Mutating an antibody against a DUF4314 domain protein

The target is a DUF4314 domain-containing protein from Spirochaetota: MDYECDSTLAELKKRFPAGALVELVKMEDGDSPPMGAKGEVLHVDALGTVHVLWETGSTLGIIPSVDEIRLVSEAQGGGNG

The starting antibody Fv, numbered sequentially along each chain: VH: QVQLVQSGAEVKKPGSSVKVSCKASGGSSSSHTLSWVRQAPGQGLEWMGWIIPIFGSANYAQKFQGRVIITADESSNTAYMELNSLKSEDTAVYYCAKQEIPEASPSSRWYVDALGIWGQGTMVTVSS VL: DIVLTQTPLSLPVSLGDQASISCRSSQSLLNSNGNNFVHWYLQKPGQSPKLLIYKISNRASGVPDRFSGSGSGTDFTLKISRVEAEDLGVYFCSQSLKGLRYTFGAGTKLELK

Folding the sequences together gives this model.
């Protein structure tokens, strides 16, 4: 009965593979990089955290339920899937 | 199994510049932070700055701002540290060091940023 | 910049002794999630520094369990339960709060009495 959980994690890993370039859209953490900061995805862990190396040197990860990033290359490609 | 190999020792006169190279081998990603750290004889470690090669973004310690330039060449997996206007107190061993890519803990939001991989060091001697 | 103060600067020991090295930060190193990015390095004579302990208490690969780290906020400690000859050298603490700027303590030389 955890198929929805597994599907969500698999979707995150597919969307945010290692090496993907992202832009920070939303994060309310006091240690957040600036909004609009660029980062590179390191990997998605078993809890669904998206680990990112930010251009600022920060390694603060993304919690998808409360934080928001967008793919830089996907933003350029923009079509329907 | 990333290895960092640095260029050889140098002897410089005051007022000149030095450029030390650091080549990564072993198939590592170029996206990780690479730092330069120096150590004067008998002294401690002093962080000079870092670069994130994929972004070309660099950050320098305040002490070296304006005298140090850190660059990277992604195509050759080589980073460089150039220190200008050399003084005798710049005599030191210069290390490049790379952030180790740890396996993330499921309970940790932060990746480990410790300097887990170090070059062999480059002795730079500044003497008149 | 954040200043790290190590004590003692020199620690003479006999083999088999317990050793304790202190690192104090000029400001709290707790990030918004309660983590401290304090690391310990060992530099043996003629060698590059090597990572020993990361994130306060985690041993790097191959580091024996006689090494332990502890602390929070501003005060951090490295302990060696039974000093061996291979442990001699200079120990450095470091911080990299949020990955922005690294600083190191001045070092503690662990040496034979």
């Amino acid at each position: 009965m955890d198929y929805e959980c597994d599907s969500t994690l698999a979707e995150l890993k597919k969307r945010f593979p290692a090496g993907a370039l992202v832009e920070l859209v939303k994060m309310e953490d006091g240690d957040s990089p600036p909004m609009g900061a660029k980062g590179e995805v390191l990997h998605v862990d078993a809890l669904g955290t998206v680990h990112v190396l930010w251009e600022t040197g920060s390694t603060l990860g993304i919690i998808p339920s409360v934080d928001e990033i967008r793919l830089v290359s996907e933003a350029q490609g923009g079509g329907n899937g | 199994q990333v290895q960092l190999v640095q260029s050889g020792a140098e002897v410089k006169k005051p007022g000149s510049s030095v450029k030390v190279s650091c080549k990564a081998s072993g198939g590592s990603s170029s996206s990780h932070t690479l730092s330069w750290v120096r150590q004067a004889p008998g002294q401690g470690l002093e962080w000079m700055g870092w670069i994130i090669p994929i972004f070309g973004s660099a950050n320098y310690a305040q002490k070296f701002q304006g005298r140090v330039i850190i660059t990277a060449d992604e195509s050759s997996n080589t980073a460089y540290m150039e220190l200008n206007s050399l003084k005798s107190e710049d005599t030191a061993v210069y290390y490049c060091a790379k952030q180790e890519i740890p396996e993330a803990s499921p309970s940790s939001r932060w990746y480990v940023d410790a300097l887990g991989i170090w070059g062999q060091g480059t002795m730079v001697t500044v003497s008149s | 910049d954040i200043v790290l103060t190590q004590t003692p600067l020199s620690l003479p020991v006999s083999l088999g002794d317990q050793a304790s090295i202190s690192c104090r930060s000029s400001q709290s190193l707790l990030n918004s999630n309660g983590n401290n990015f304090v690391h310990w390095y060992l530099q043996k004579p003629g060698q590059s520094p090597k990572l020993l302990i990361y994130k306060i208490s985690n041993r790097a690969s191959g580091v024996p369990d006689r090494f332990s780290g502890s602390g929070s906020g501003t005060d951090f400690t490295l302990k060696i339960s039974r000093v061996e000859a291979e442990d001699l050298g200079v120990y450095f603490c470091s911080q990299s709060l949020k990955g922005l700027r690294y600083t190191f303590g001045a070092g503690t030389k662990l040496e034979l009495k």

All structures and binding effects here come from computation rather than measurement.

With W to L at position 50 of the heavy chain and G to H at position 99 of the light chain, does the binder become less sticky toward the target? Yes, it is predicted to be far less sticky. Heavy W50, in CDR-H2, lies against the target's loop residues T56 and G57, while light G99, in CDR-L3, only grazes G57. The variant has no reliable pose, so lost ring packing and crowding by histidine are both just possibilities. The starting antibody remains the working design.

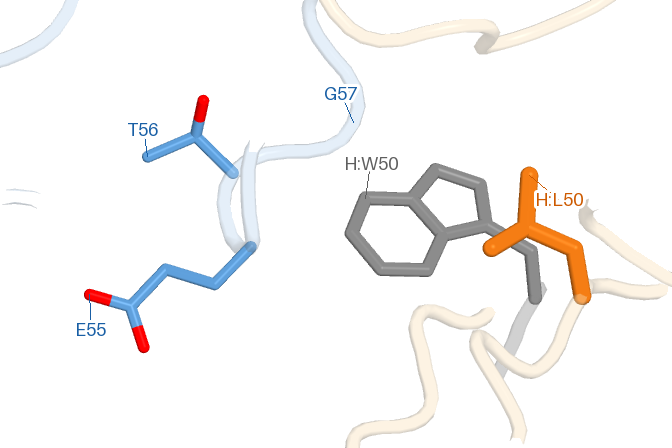
Heavy W to L at position 50 beside target E55, T56 and G57, with the old side chain gray, the new one orange and the target's residues blue. Here and below, any dashes link polar atoms that lie close in one sampled model; a bond that most other predictions lack is treated as absent in the text.

Which binds more strongly, the working design or a variant with heavy S to A at position 31 and F to W at position 55? The working design, by prediction. Heavy S31, in CDR-H1, hydrogen bonds to target E40, and heavy F55, in CDR-H2, covers target L21, K38, G39, E40 and E55. Alanine lacks the hydroxyl and tryptophan may be too bulky, but the variant cannot be placed with confidence.

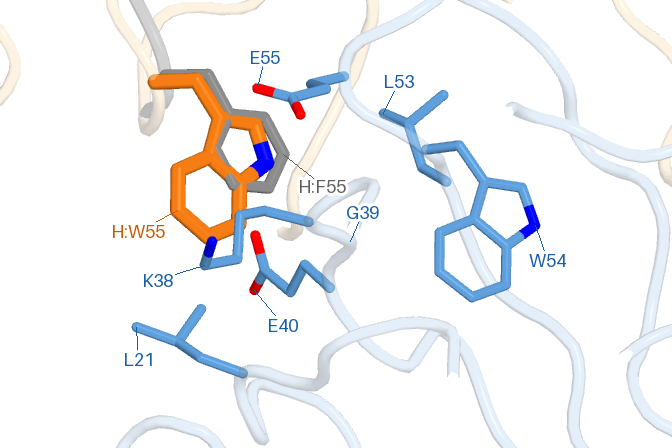
Heavy F to W at position 55, with target L21, K38, G39, E40 and E55.

If we built heavy S to G at position 31 with F to P at position 55, would it beat the working design? Probably not; it is predicted to fall far short. Again no dependable pose emerges. Glycine removes the side chain that reaches target E40, and proline replaces a broad aromatic face with a small ring that constrains the backbone. Either could be responsible.

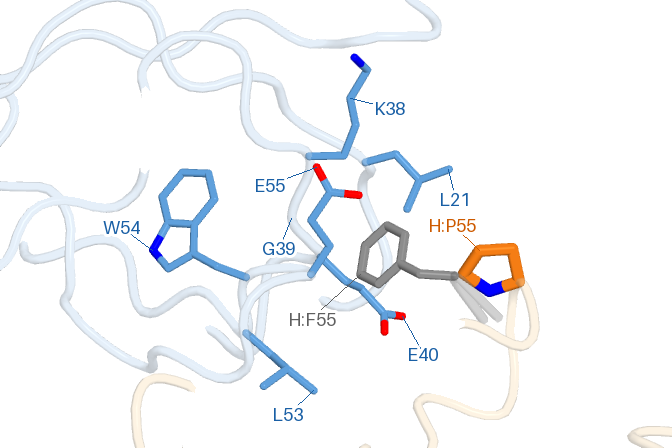
Heavy F to P at position 55, laid onto the earlier design's pose, with target L21, K38, G39, E40 and E55.

Will the target be bound less tightly after heavy W to R at position 110 and light K to P at position 98? Yes, less tightly in the model. Heavy W110, in CDR-H3, rests on target D31, T59 and L60, and light K98, in CDR-L3, forms a salt bridge with D31. The pair gives up an aromatic surface and that charge pairing together, and the new pose is too uncertain to apportion the loss.

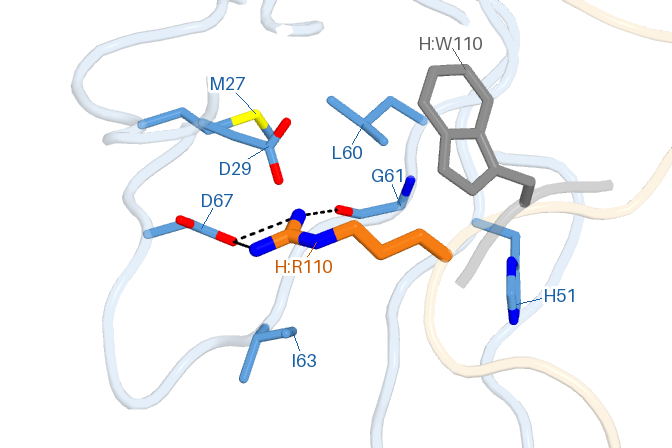
Heavy W to R at position 110, with nearby target residues including D29, H51, L60 and G61.

Do heavy W to Y at position 110 and light G to N at position 99 improve recognition of the target? Yes, predicted recognition improves. Heavy Y110 keeps tryptophan's packing on target L60, lets go of T59 and hydrogen bonds to D31, a natural partner for its hydroxyl. Light N99 settles against target T56 and G57, where glycine hardly reached. Light S32 stops packing on D31. Either mutation could supply the gain, and both enter the working design.

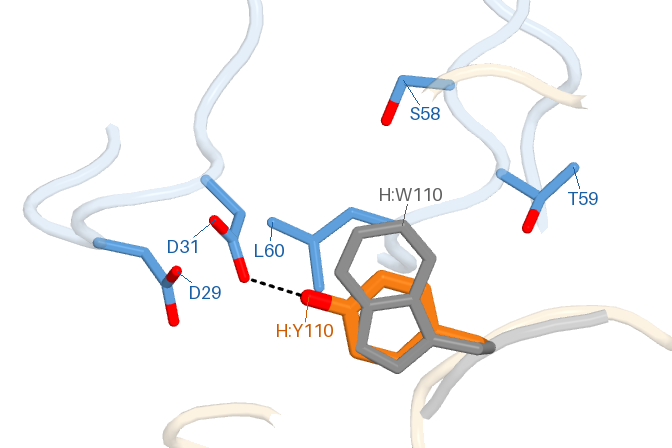
Heavy W to Y at position 110, with target D29, D31, T59 and L60.

Does the binder become less sticky with light N to G at position 33 and N to D at position 99? Yes, the prediction is less sticky. Light N33, in CDR-L1, hydrogen bonds to target D29, which glycine does not. Light D99 stays on target G57 but loses T56. The missing bond or a new negative charge near an acidic target could explain the decline.

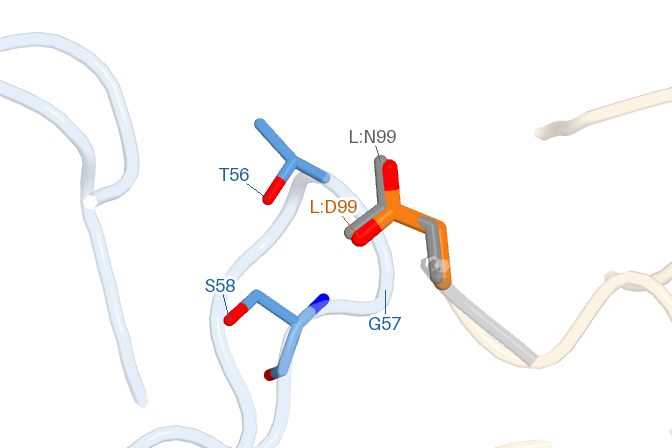
Light N to D at position 99, with target T56, G57 and S58.

Rank heavy T to V at position 33 plus R to E at position 109 against the working design: which binds more strongly? The variant is predicted to be stronger. Heavy V33, in CDR-H1, packs on target L53 as threonine did, with a methyl replacing the hydroxyl, which should suit a leucine. Heavy R109, in CDR-H3, forms salt bridges with target D29 and D67, hydrogen bonds to the G61 backbone and packs on L60, G61 and I63, whereas E109 holds no lasting contact.

The pose shifts: heavy Y110 leaves target D31 and L60, heavy Y111 leaves T59, and heavy S57 gains packing on E55. These contacts do not explain the improvement, and neither mutation can be credited alone. Both are carried forward.

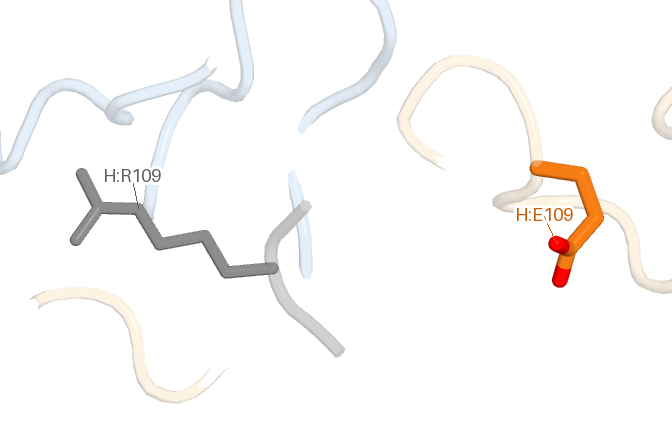
Heavy R to E at position 109, with the old binder laid onto the new pose and no target residue close enough to draw.

Would heavy F to T at position 55 beat the working design if it were built? Probably not; its modelled binding is far weaker. Phenylalanine spans target L21, K38, G39, E40 and E55, while threonine only brushes E55. This lone mutation shows how much rests on the position. A flat ring probably suits the patch because it can lie over glycine and the carbon portions of the charged side chains.

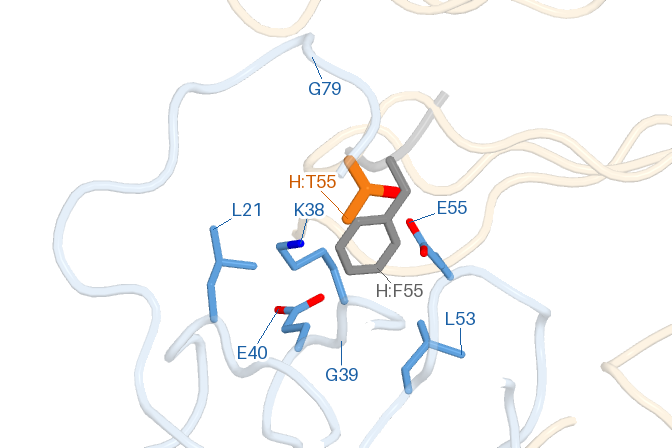
Heavy F to T at position 55, with target L21, K38, G39, E40 and E55.

Is the target held less tightly after heavy F to I at position 55 and Y to Q at position 110? Yes, a looser hold is predicted. Heavy I55 keeps most of the ring's partners but loses target E40, while heavy H32 gains packing on L42. Neither residue at heavy 110 makes a stable contact. Isoleucine may be an incomplete substitute for the ring, though glutamine could also contribute.

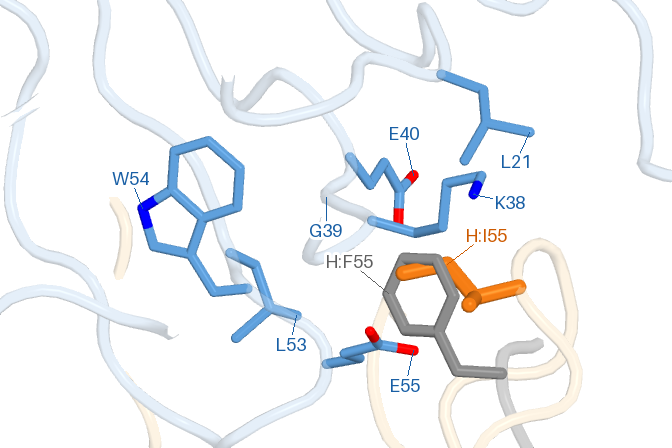
Heavy F to I at position 55, with target L21, K38, G39, E40 and E55.

Do heavy P to F at position 102 and light N to D at position 33 confer better recognition? No, predicted recognition is about the same. Heavy 102, in CDR-H3, does not engage the target as either residue. Light N33 now hydrogen bonds to the backbone of target G61, and aspartate merely skims T59, L60 and G61. That bond seems dispensable, but the working design stays unchanged.

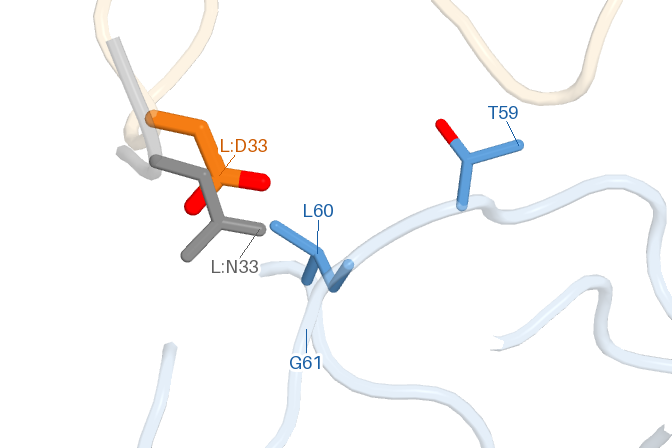
Light N to D at position 33, with target T59, L60 and G61.

With heavy I to T at position 52 and light S to G at position 32, is the binder less sticky? Yes, far less, according to the model. Heavy I52, in CDR-H2, packs on target L53 and E55, but threonine keeps only a faint touch on E55. Light G32 loses serine's hydrogen bond to target D29. Heavy F55 also slips off E40, and heavy S57 loses its bond to the E55 backbone, suggesting that CDR-H2 loosens more widely.

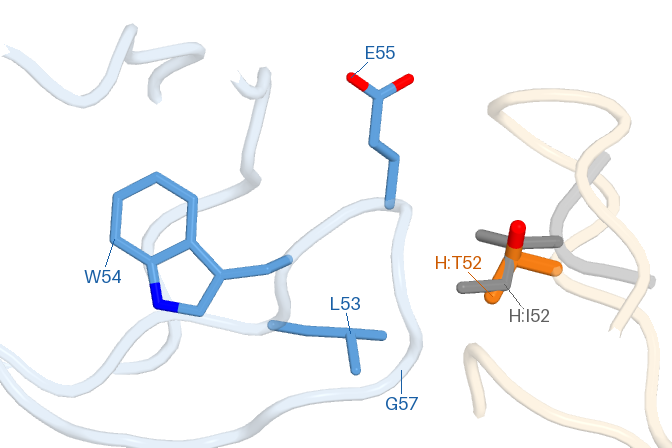
Heavy I to T at position 52, with target L53, W54, E55 and G57.

Which is the stronger binder, the working design or one with light N to Q at position 35 and L to N at position 100? Neither; their predicted binding looks equivalent. Light Q35, in CDR-L1, hydrogen bonds to target H51, which the shorter asparagine scarcely reaches. Light N100, in CDR-L3, keeps leucine's packing on G57 and adds bonds to its backbone. Light N31 and N33 gain packing on L60 and G61, while heavy S57 loses its packing on E55. The new bonds may only repay the cost of displacing water, and the pair is not kept.

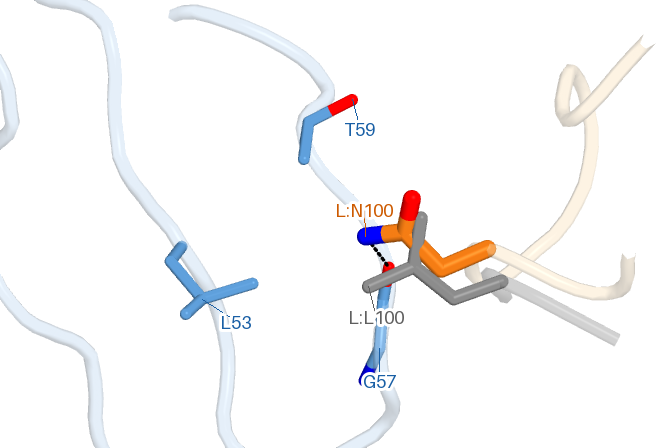
Light L to N at position 100, with target L53, G57 and T59.

Assuming light L to R at position 100 were built, would it beat the working design? Probably not; they are predicted to be even. Arginine lies against target G57 as leucine does, forming no salt bridge, and heavy H32 picks up packing on L53. The position seems to accept quite different side chains. Leucine stays.

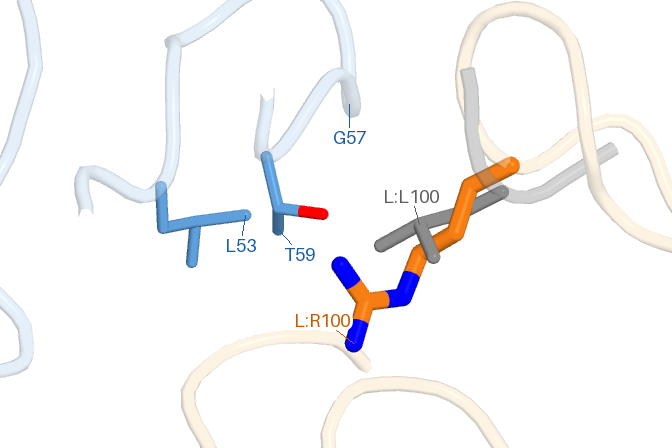
Light L to R at position 100, with target L53, G57 and T59.

Will the target be bound less tightly after light L to A at position 29? No, more tightly, the model predicts. Neither side chain at this CDR-L1 position makes a steady contact. Elsewhere, light N33 gains a hydrogen bond to the backbone of target T59, heavy Y111 returns to T59, and heavy Y110 packs on H51. The smaller residue may let the loops settle differently. The mutation joins the working design.

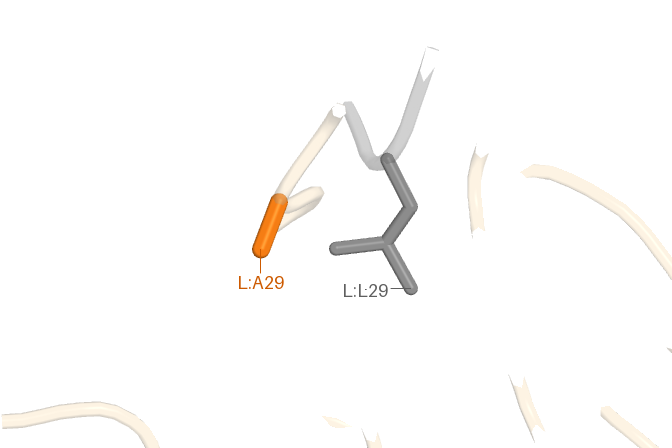
Light L to A at position 29, with no target residue close enough to draw.

Does heavy I to Y at position 54 improve recognition? No, modelled recognition worsens. Heavy I54, in CDR-H2, rests on target E40, whereas tyrosine contacts L21 instead. The compact side chain probably fits better here, beside a patch that heavy F55 already covers.

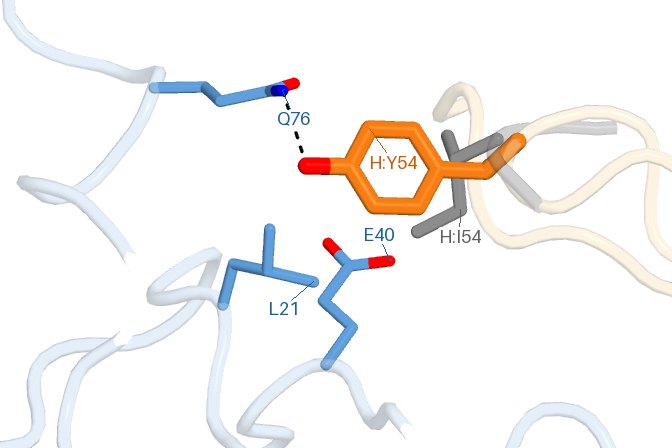
Heavy I to Y at position 54, with target L21, E40 and Q76.

Does heavy I to N at position 52 make the binder less sticky? Yes, the predicted drop is large. Asparagine loses target E55 and hardly meets L53. Heavy V33 also comes off L53, heavy I54 off E40 and heavy Y110 off H51. Together with the threonine variant, this suggests that hydrophobic bulk against L53 holds the surrounding contacts in place.

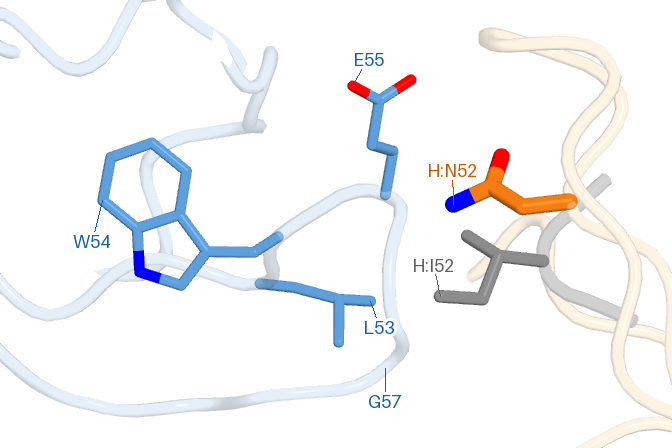
Heavy I to N at position 52, with target L53, W54, E55 and G57.

Rank heavy V to G at position 33 plus S to R at position 108 against the working design: which binds more strongly? The working design, by a wide predicted margin. Glycine gives up nearly all of valine's packing on target L53. Heavy S108, in CDR-H3, grazes H43, and arginine finds no steady partner. The pose shifts, heavy I54 leaves E40, and light N33 loses its hydrogen bonds to T59. Uncovering L53 is a plausible cause, though arginine may share the blame.

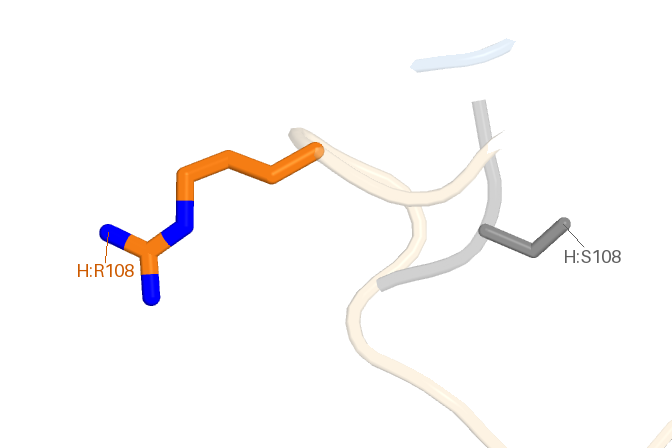
Heavy S to R at position 108, with the old binder laid onto the new pose and no target residue close enough to draw.

Would a variant with heavy W to Y at position 50 and F to M at position 55 outdo the working design? Probably not; it is expected to fall well behind. Heavy Y50 trades tryptophan's packing on target T56 and G57 for a hydrogen bond to the T56 backbone. Heavy M55 keeps K38, G39, E40 and E55 but loses L21, while heavy H32 gains packing on L42. Reduced packing at either mutated site could account for the loss.

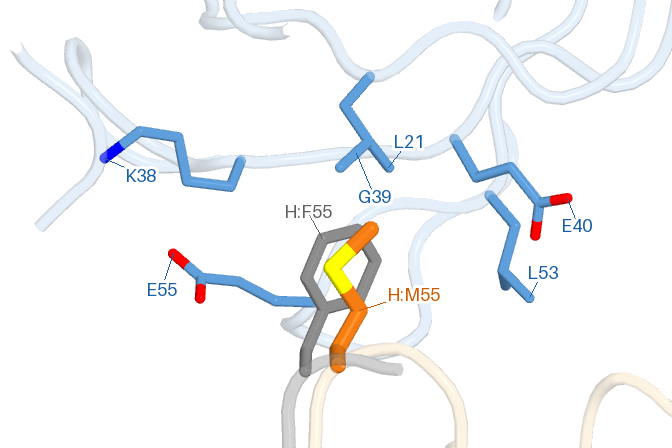
Heavy F to M at position 55, with target L21, K38, G39, E40 and E55.

The best design overall is predicted to bind far better than the start, with a confidently modelled interface. It carries heavy T to V at position 33, R to E at 109 and W to Y at 110, plus light L to A at position 29 and G to N at 99.

Its sequence is: VH: QVQLVQSGAEVKKPGSSVKVSCKASGGSSSSHVLSWVRQAPGQGLEWMGWIIPIFGSANYAQKFQGRVIITADESSNTAYMELNSLKSEDTAVYYCAKQEIPEASPSSEYYVDALGIWGQGTMVTVSS VL: DIVLTQTPLSLPVSLGDQASISCRSSQSALNSNGNNFVHWYLQKPGQSPKLLIYKISNRASGVPDRFSGSGSGTDFTLKISRVEAEDLGVYFCSQSLKNLRYTFGAGTKLELK

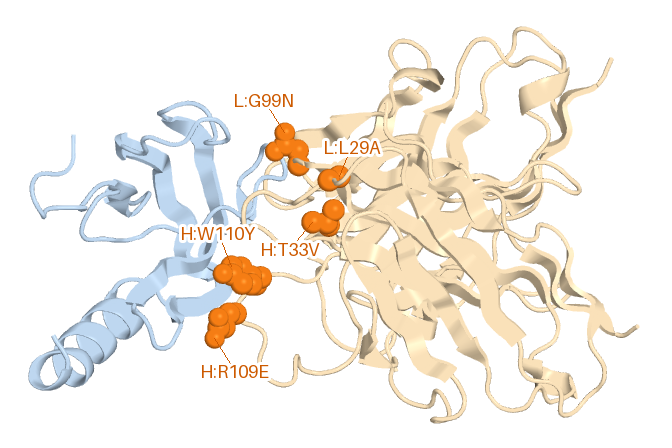
The final complex, with the target pale blue, the binder pale orange and side chains that differ from the start as orange spheres.

Against this target, the predictions favor a hydrophobic core on the heavy chain. The clearest requirements are phenylalanine at 55, covering target L21, K38 to E40 and E55, and isoleucine at 52, against L53 and E55. They also favor compact isoleucine at 54 on E40 and, on evidence from paired mutations only, valine at 33 on L53 and tryptophan at 50 on T56 and G57.

Around that core, the favored design sets heavy Y110 on target H51 and heavy Y111 on L42 and T59. Its light chain supplies polar partners: K98 pairs with D31, N33 bonds to T59, and N99 packs on T56 and G57 while bonding to the S58 backbone. A small residue at light 29 appears to help indirectly, and light 100 is tolerant.

The predictions argue against polar residues at heavy 52, a bulky ring at heavy 54, any of the tested replacements for heavy F55, and trading core packing for hydrogen bonds. Nor do they require pairing every acidic target residue, since the favored design does without the salt bridges to D29 and D67.